# Exploring a nanobody interface with YedL

The surface covered here belongs to the N-acetyltransferase YedL from Bordetella. It spans several strands and a neighbouring loop, where aromatic side chains lie among charged ones. The binder is a nanobody (VHH), numbered sequentially like the target rather than by an antibody scheme.

Target sequence: MELETAYWDGELVIAVQPREARMSHWIHAPRAWRSLDGQMLFDLTDSDWDLYGVSGDDEDCLVLALRRYPGAGPLVRLTIARGSLDMHLEGRSLPADDLLQQLQAWTDA

Starting nanobody: QVQLVESGGGLVQAGGSLRLSCAASGITSSIVRMGWYRQAPGKERELVAGIHVRLGSPYYADSVKGRFTISRDNAKNTVYLQMNSLKPEDTAVYYCAAESEETPYEPYWGQGTQVTVSS

Backbone model:
Amino acid sequence: MELETAYWDGELVIAVQPREARMSHWIHAPRAWRSLDGQMLFDLTDSDWDLYGVSGDDEDCLVLALRRYPGAGPLVRLTIARGSLDMHLEGRSLPADDLLQQLQAWTDA
Amino acid sequence: QVQLVESGGGLVQAGGSLRLSCAASGITSSIVRMGWYRQAPGKERELVAGIHVRLGSPYYADSVKGRFTISRDNAKNTVYLQMNSLKPEDTAVYYCAAESEETPYEPYWGQGTQVTVSS
Repeated sequence: MELETAYWDGELVIAVQPREARMSHWIHAPRAWRSLDGQMLFDLTDSDWDLYGVSGDDEDCLVLALRRYPGAGPLVRLTIARGSLDMHLEGRSLPADDLLQQLQAWTDA
Repeated sequence: QVQLVESGGGLVQAGGSLRLSCAASGITSSIVRMGWYRQAPGKERELVAGIHVRLGSPYYADSVKGRFTISRDNAKNTVYLQMNSLKPEDTAVYYCAAESEETPYEPYWGQGTQVTVSS
């Protein structure tokens, strides 16, 4: 069961699929797509990545703080630009459909 | 660095309603999520409802969807849990929790408030 939030007049949709974890934690595995045509930006719903927080300047971009569960590692920030929907992971540009692979590289470091 | 105080618990008949409040104080500017958990005797603590603070995205356990509503007063750093159509199975101690960007793996917990639903 997913919970959806639309941003920028429906241009971007982010959905989370909450799943219960031990010790009073919930993992909110996210996916995101462009509303106009349904083109997927990323899909983390089968992962242990939690959408911990959403922030940023609603005029220019959103910043998604991602947390790997379980863990004690640093938050990883994904930026999505308004209009273009270009993604940056900790400042590095991402092509579509690469996010999970790049996040796995973070866990291997 | 964050203190949470719950209120609003009590005894209510099945089908009734209660509204829980949780006020956060201390260093609250870095709180990114708040939520309600519950623990019945002999059971593990479970999530009831949560909310992302900045953009207001609520989420609910399946057992309470359509009956409970979480909301937040941004100006007061206070979250509420409106509990409608209460069932005896909802009887538990209800805990407020807050999660901070500064300590992302260490939630803060309130002391809990008892909710008892009689048949």

All structures and binding changes below were computed from predicted interfaces, not measured. Each mutant was built from, and compared with, the best design so far: the incumbent.

## 1. R33G and P58V

Binder R33, in CDR1, formed a salt bridge with target D50, hydrogen-bonded to H28 and lay against Y52, close to the like-charged R67. P58, in CDR2, only grazed target L3.

Predicted binding was far weaker, and no reliable pose emerged. Losing the salt bridge is a plausible cause, though replacing proline could also have loosened CDR2.

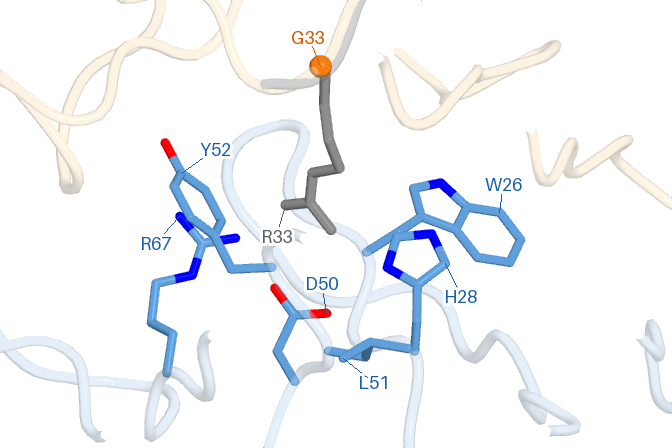
R33G laid onto the earlier pose near target H28, D50 and Y52, with the old side chain gray, the new one orange and target residues blue. The close-ups each come from a single predicted structure, whose polar contacts are dashed; a bond that most other predictions lack is treated as absent in the text.

## 2. E99D and P104S

In CDR3, E99 paired with target R67 and rested on Y52. P104 touched target Y52 and L75, and its backbone hydrogen-bonded to R67.

The pair was predicted to be severely damaging, leaving the binder's placement uncertain. Aspartate has less reach than glutamate and serine lacks proline's nonpolar ring, so either could have contributed.

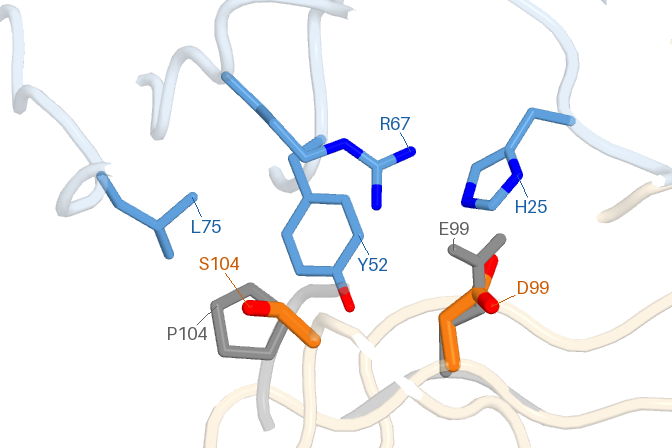
E99D and P104S laid onto the earlier pose, with target Y52, R67 and L75.

## 3. E99Q and E101P

Binder E99 was the salt-bridge partner of target R67, while nearby E101 merely brushed target Y52, L75 and R77.

This mutant underperformed badly in silico and had no dependable pose. Glutamine removes a charge and proline restricts the backbone, but their effects could not be separated.

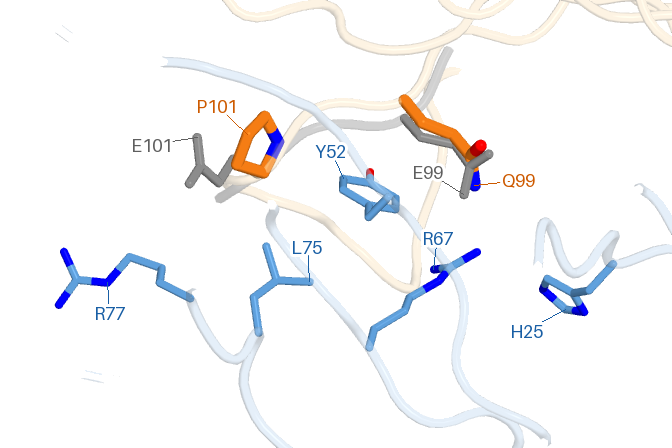
E99Q and E101P beside target Y52, R67, L75 and R77.

## 4. R33K, Y59W and P107Y

Binder R33 engaged target H28, D50 and Y52. Y59, in CDR2, leaned on target H28, and P107, in CDR3, had no lasting contact.

The modelled interaction got much stronger, and this mutant became the incumbent. The pose shifted. K33 kept the D50 salt bridge while touching target W26 and hydrogen-bonding to its backbone. W59 spread over target P18, R19, E20 and W26, and Y107 met H25. Framework Y37 also reached W26, although CDR3 gave up some contact with Y52 and L75. Broader aromatic coverage probably helped, but credit belongs to the three changes together.

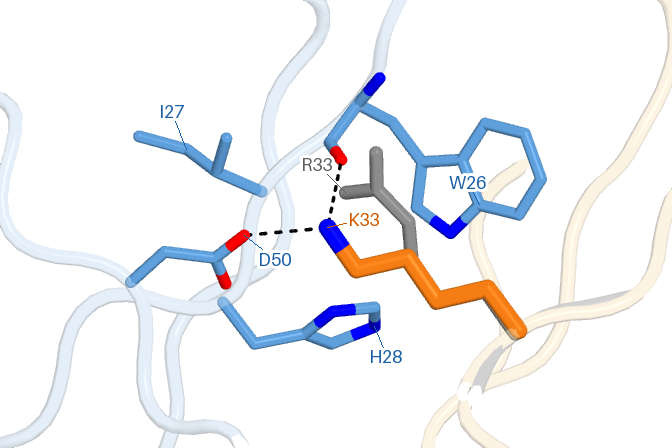
R33K near target W26, H28 and D50, with the old binder laid onto the new pose.

## 5. L55V, S57Q and Y105V

In CDR2, L55 nestled against target V16 and L51, while S57 touched L3 and made a backbone hydrogen bond to H28. In CDR3, Y105 hydrogen-bonded to target D50 and Y52 and lay against Y52, Y69 and P70.

The combination was predicted to be strongly deleterious. Q57 added hydrogen bonds to the backbone of target M1 and L3, but V55 now touched H28 instead of its former partners, and V105 engaged only G71. The smaller valines likely sacrificed more than glutamine added.

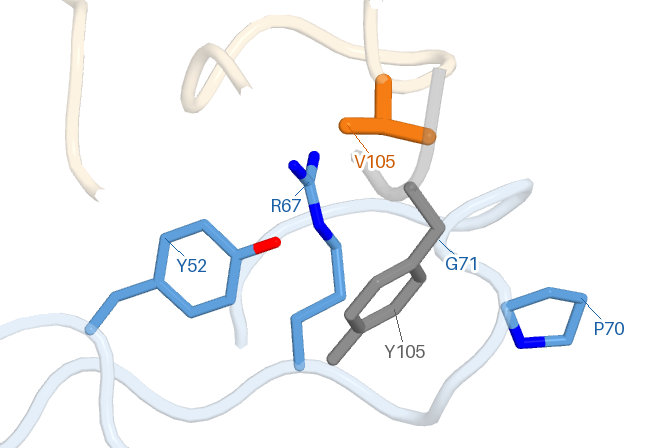
Y105V near target Y52, P70 and G71, with the old binder laid onto the new pose.

## 6. M34W and P104D

M34, in CDR1, barely reached target W26, and binder P104 sat against target R67 and A72.

Predicted binding weakened sharply, with no trustworthy pose. Position 34 usually points into a nanobody's core, where tryptophan may not fit. Aspartate might have suited R67, but was never tested alone.

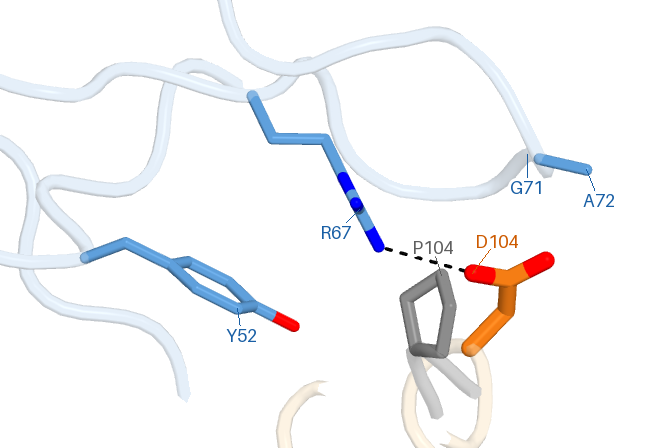
P104D beside target Y52, R67, G71 and A72.

## 7. K33F and W59R

Binder K33 linked target D50 to the W26 backbone, and W59 covered target P18 through E20 as well as W26.

The mutant greatly underperformed in silico and could not be placed with confidence. It gave up both a salt-bridging charge and a broad ring, and either loss might explain the result.

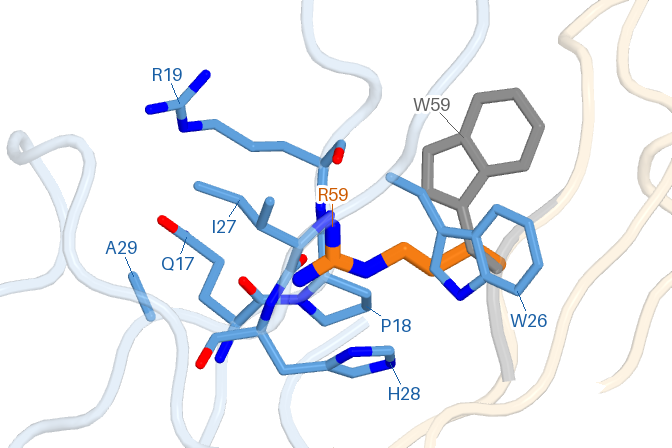
W59R laid onto the earlier pose, near target P18, R19, W26 and H28.

## 8. G35M

G35, at the end of CDR1, had only marginal contact with target W26.

The change was predicted to be beneficial and was carried forward. M35 itself made no persistent target contact. Binder K33 gained a hydrogen bond to target H28 and R54 settled against Y52, while K33 and Y37 stopped resting on W26. Methionine may have acted indirectly by adjusting its neighbours.

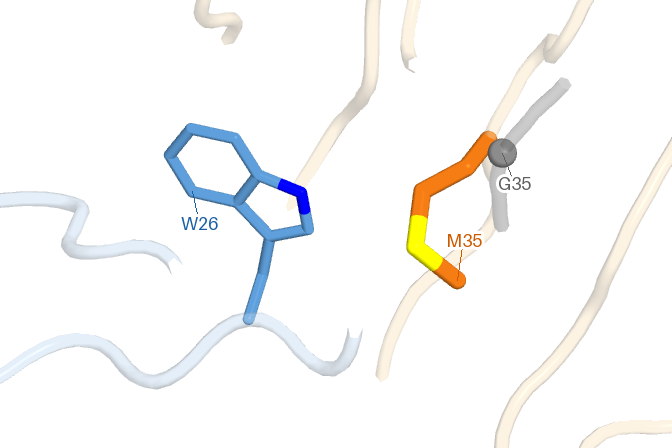
G35M next to target W26.

## 9. T28I

Binder T28, in CDR1, made no steady contact with the target.

The change was predicted to be neutral, and the incumbent stayed. Isoleucine also remained clear of the target, which probably explains the indifference.

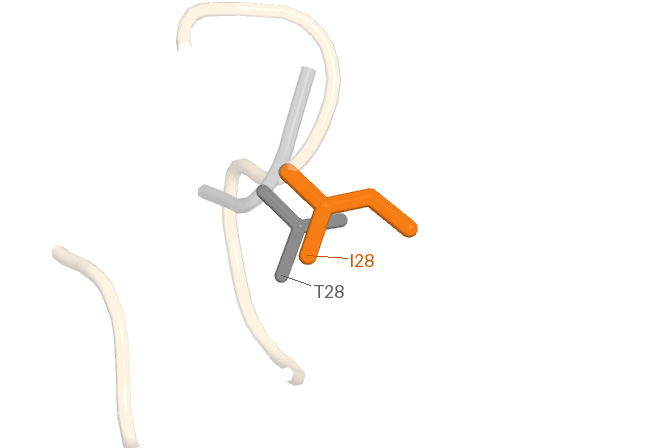
T28I, with no target residue close enough to be drawn.

## 10. K33G and W59F

By now, binder K33 bonded to target D50, H28 and the W26 backbone, and W59 rested on P18, W26 and H28.

The modelled interaction became far weaker, and no convincing pose remained. Phenylalanine preserved a ring, albeit a smaller one, whereas glycine could make none of lysine's side-chain bonds. Position 33 was therefore the likelier culprit.

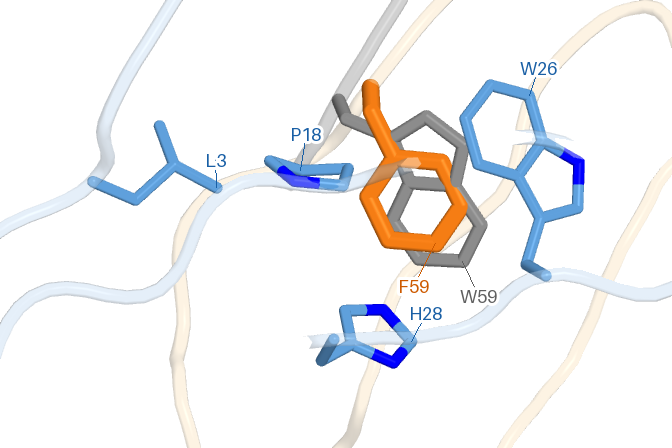
W59F among target L3, P18, W26 and H28.

## 11. V32Y and Y105L

V32, in CDR1, touched target Y52. Binder Y105 lay against target H25, Y69 and P70, hydrogen-bonding to D50 and, through its backbone, to H25.

These changes were predicted to be highly damaging. Y32 kept Y52 and added a hydrogen bond to D50. L105 retained the packing but lost the hydrogen bonds. Nonpolar bulk alone may be insufficient at 105, although the larger residue at 32 could share the blame.

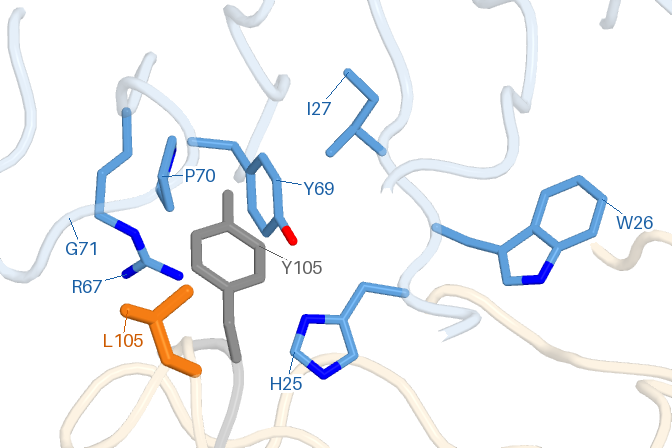
Y105L beside target H25, Y69 and P70.

## 12. S57D, E101L and Y105W

Binder S57 touched target L3. E101 lay on target Y52 and L75, with a backbone hydrogen bond to R67, and Y105 bridged H25, D50 and the Y69–P70 loop.

Predicted binding was weaker. D57 hardly reached L3, and L101 kept only Y52. W105 covered target R67 and Y69 through G71, but without tyrosine's hydrogen bonds. Binder E99 regained its R67 salt bridge, which apparently did not offset these losses.

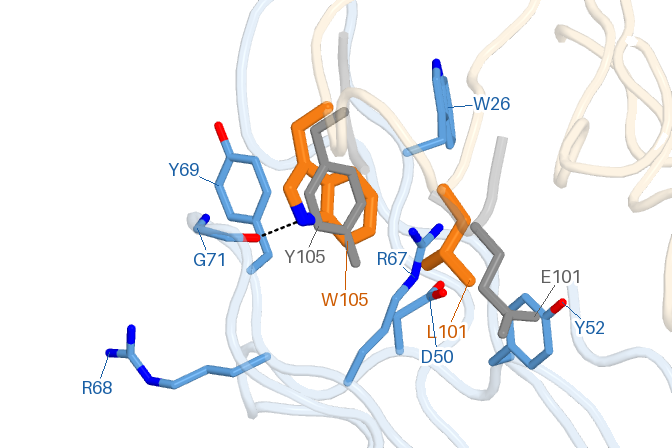
Y105W and E101L near target D50, Y52, R67 and Y69.

## 13. K33Y

Binder K33 sat against target H28, bonding to it, to D50 and to the W26 backbone.

This single change was predicted to be strongly deleterious, and no reliable pose was found. Together with the glycine and phenylalanine mutants, it suggested that this site needs a flexible, positively charged side chain facing D50.

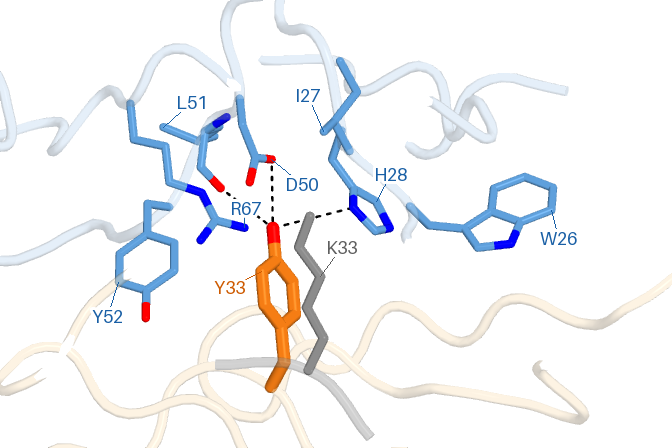
K33Y among target W26, H28, D50 and Y52.

## 14. H52Q

In CDR2, binder H52 rested against target H28 and Y52 and hydrogen-bonded to the L51 backbone.

The mutant underperformed by a wide margin in silico. Q52 kept the H28 contact and the L51 bond, and even added a bond to the Y52 backbone. However, neither it nor binder R54 still lay against Y52. Histidine's flat ring seemed to matter more than extra hydrogen bonding.

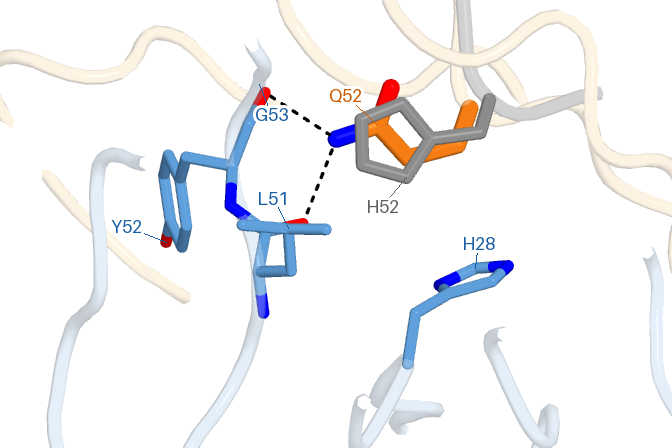
H52Q beside target H28, L51, Y52 and G53.

## 15. S57K and P104G

Binder S57 contacted target L3, and P104 leaned on target R67 and A72.

The pair was predicted to be advantageous and became the incumbent. K57 kept L3 and reached the target E4 backbone with a hydrogen bond. G104 only skimmed the surface, but binder E99 gained packing against target Y52, and Y105 against G71. Lysine's reach, glycine's flexibility or both may have been responsible.

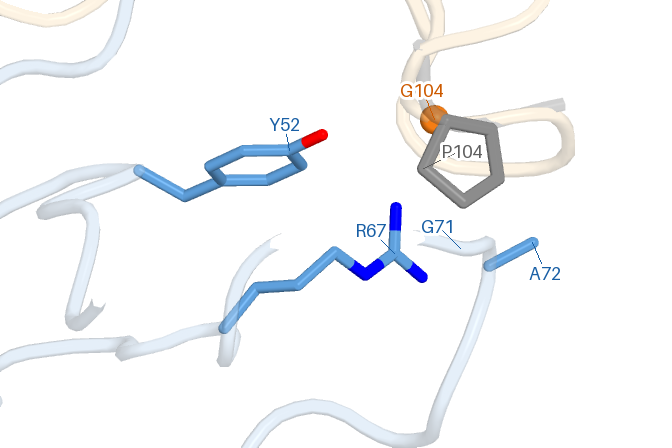
P104G near target Y52, R67, G71 and A72.

## 16. E101V

Binder E101 lay across target Y52 and L75, its backbone hydrogen-bonded to R67.

The modelled interaction got much weaker. V101 touched only R67, without the hydrogen bond. Binder E99 lost its hold on Y52, and Y105 its backbone bond to H25, despite new bonds elsewhere to target S24 and W26. The short, branched side chain probably unsettled CDR3.

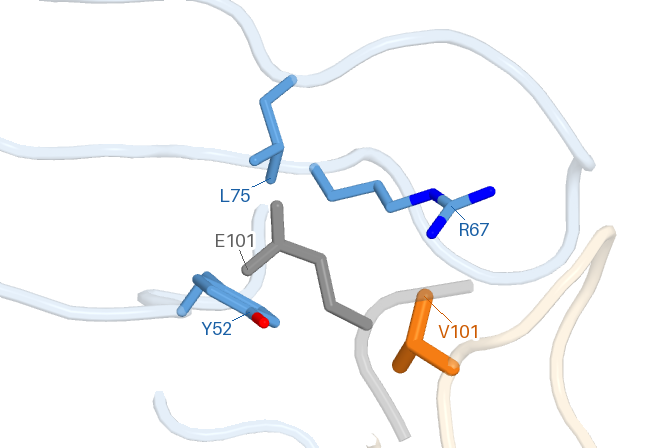
E101V beside target Y52, R67 and L75.

## What this target wants

The best design overall was mutant 15, carrying R33K, G35M, S57K, Y59W, P104G and P107Y. Its modelled interface was confident, and its predicted binding far stronger than at the start.

Final nanobody: QVQLVESGGGLVQAGGSLRLSCAASGITSSIVKMMWYRQAPGKERELVAGIHVRLGKPWYADSVKGRFTISRDNAKNTVYLQMNSLKPEDTAVYYCAAESEETGYEYYWGQGTQVTVSS

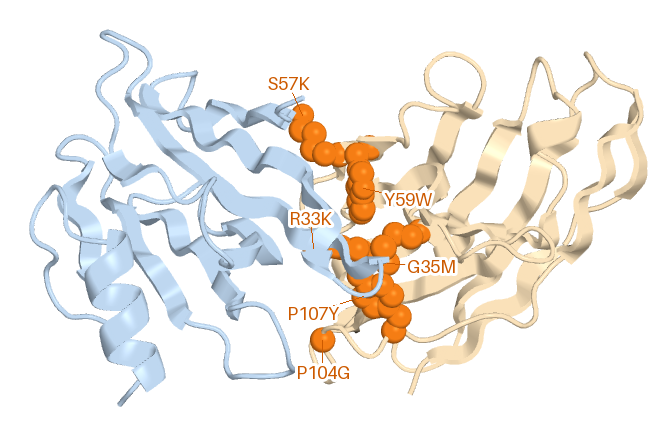
The final complex, with the target pale blue, the binder pale orange and side chains differing from the start as orange spheres.

The predictions favored a flexible positive charge at binder position 33, reaching target D50, H28 and the W26 backbone. They also favored histidine's ring at 52 against target H28 and Y52, and glutamate at 101 lying across Y52 and L75. Single changes supported each of these, as well as methionine over glycine at 35.

Evidence for the rest came from combined changes. It pointed to tryptophan at 59 over target P18, W26 and H28, tyrosine at 107 against H25, and tyrosine at 105, both covering the Y69–G71 loop and hydrogen-bonding to D50. Lysine at 57 and glycine at 104 were favored as a pair.

The predictions argued against glycine or aromatics at 33, glutamine at 52 and valine at 101 and, less certainly, against replacing L55, E99 or Y105. An added hydrogen bond did not make up for disturbing the packing around target Y52.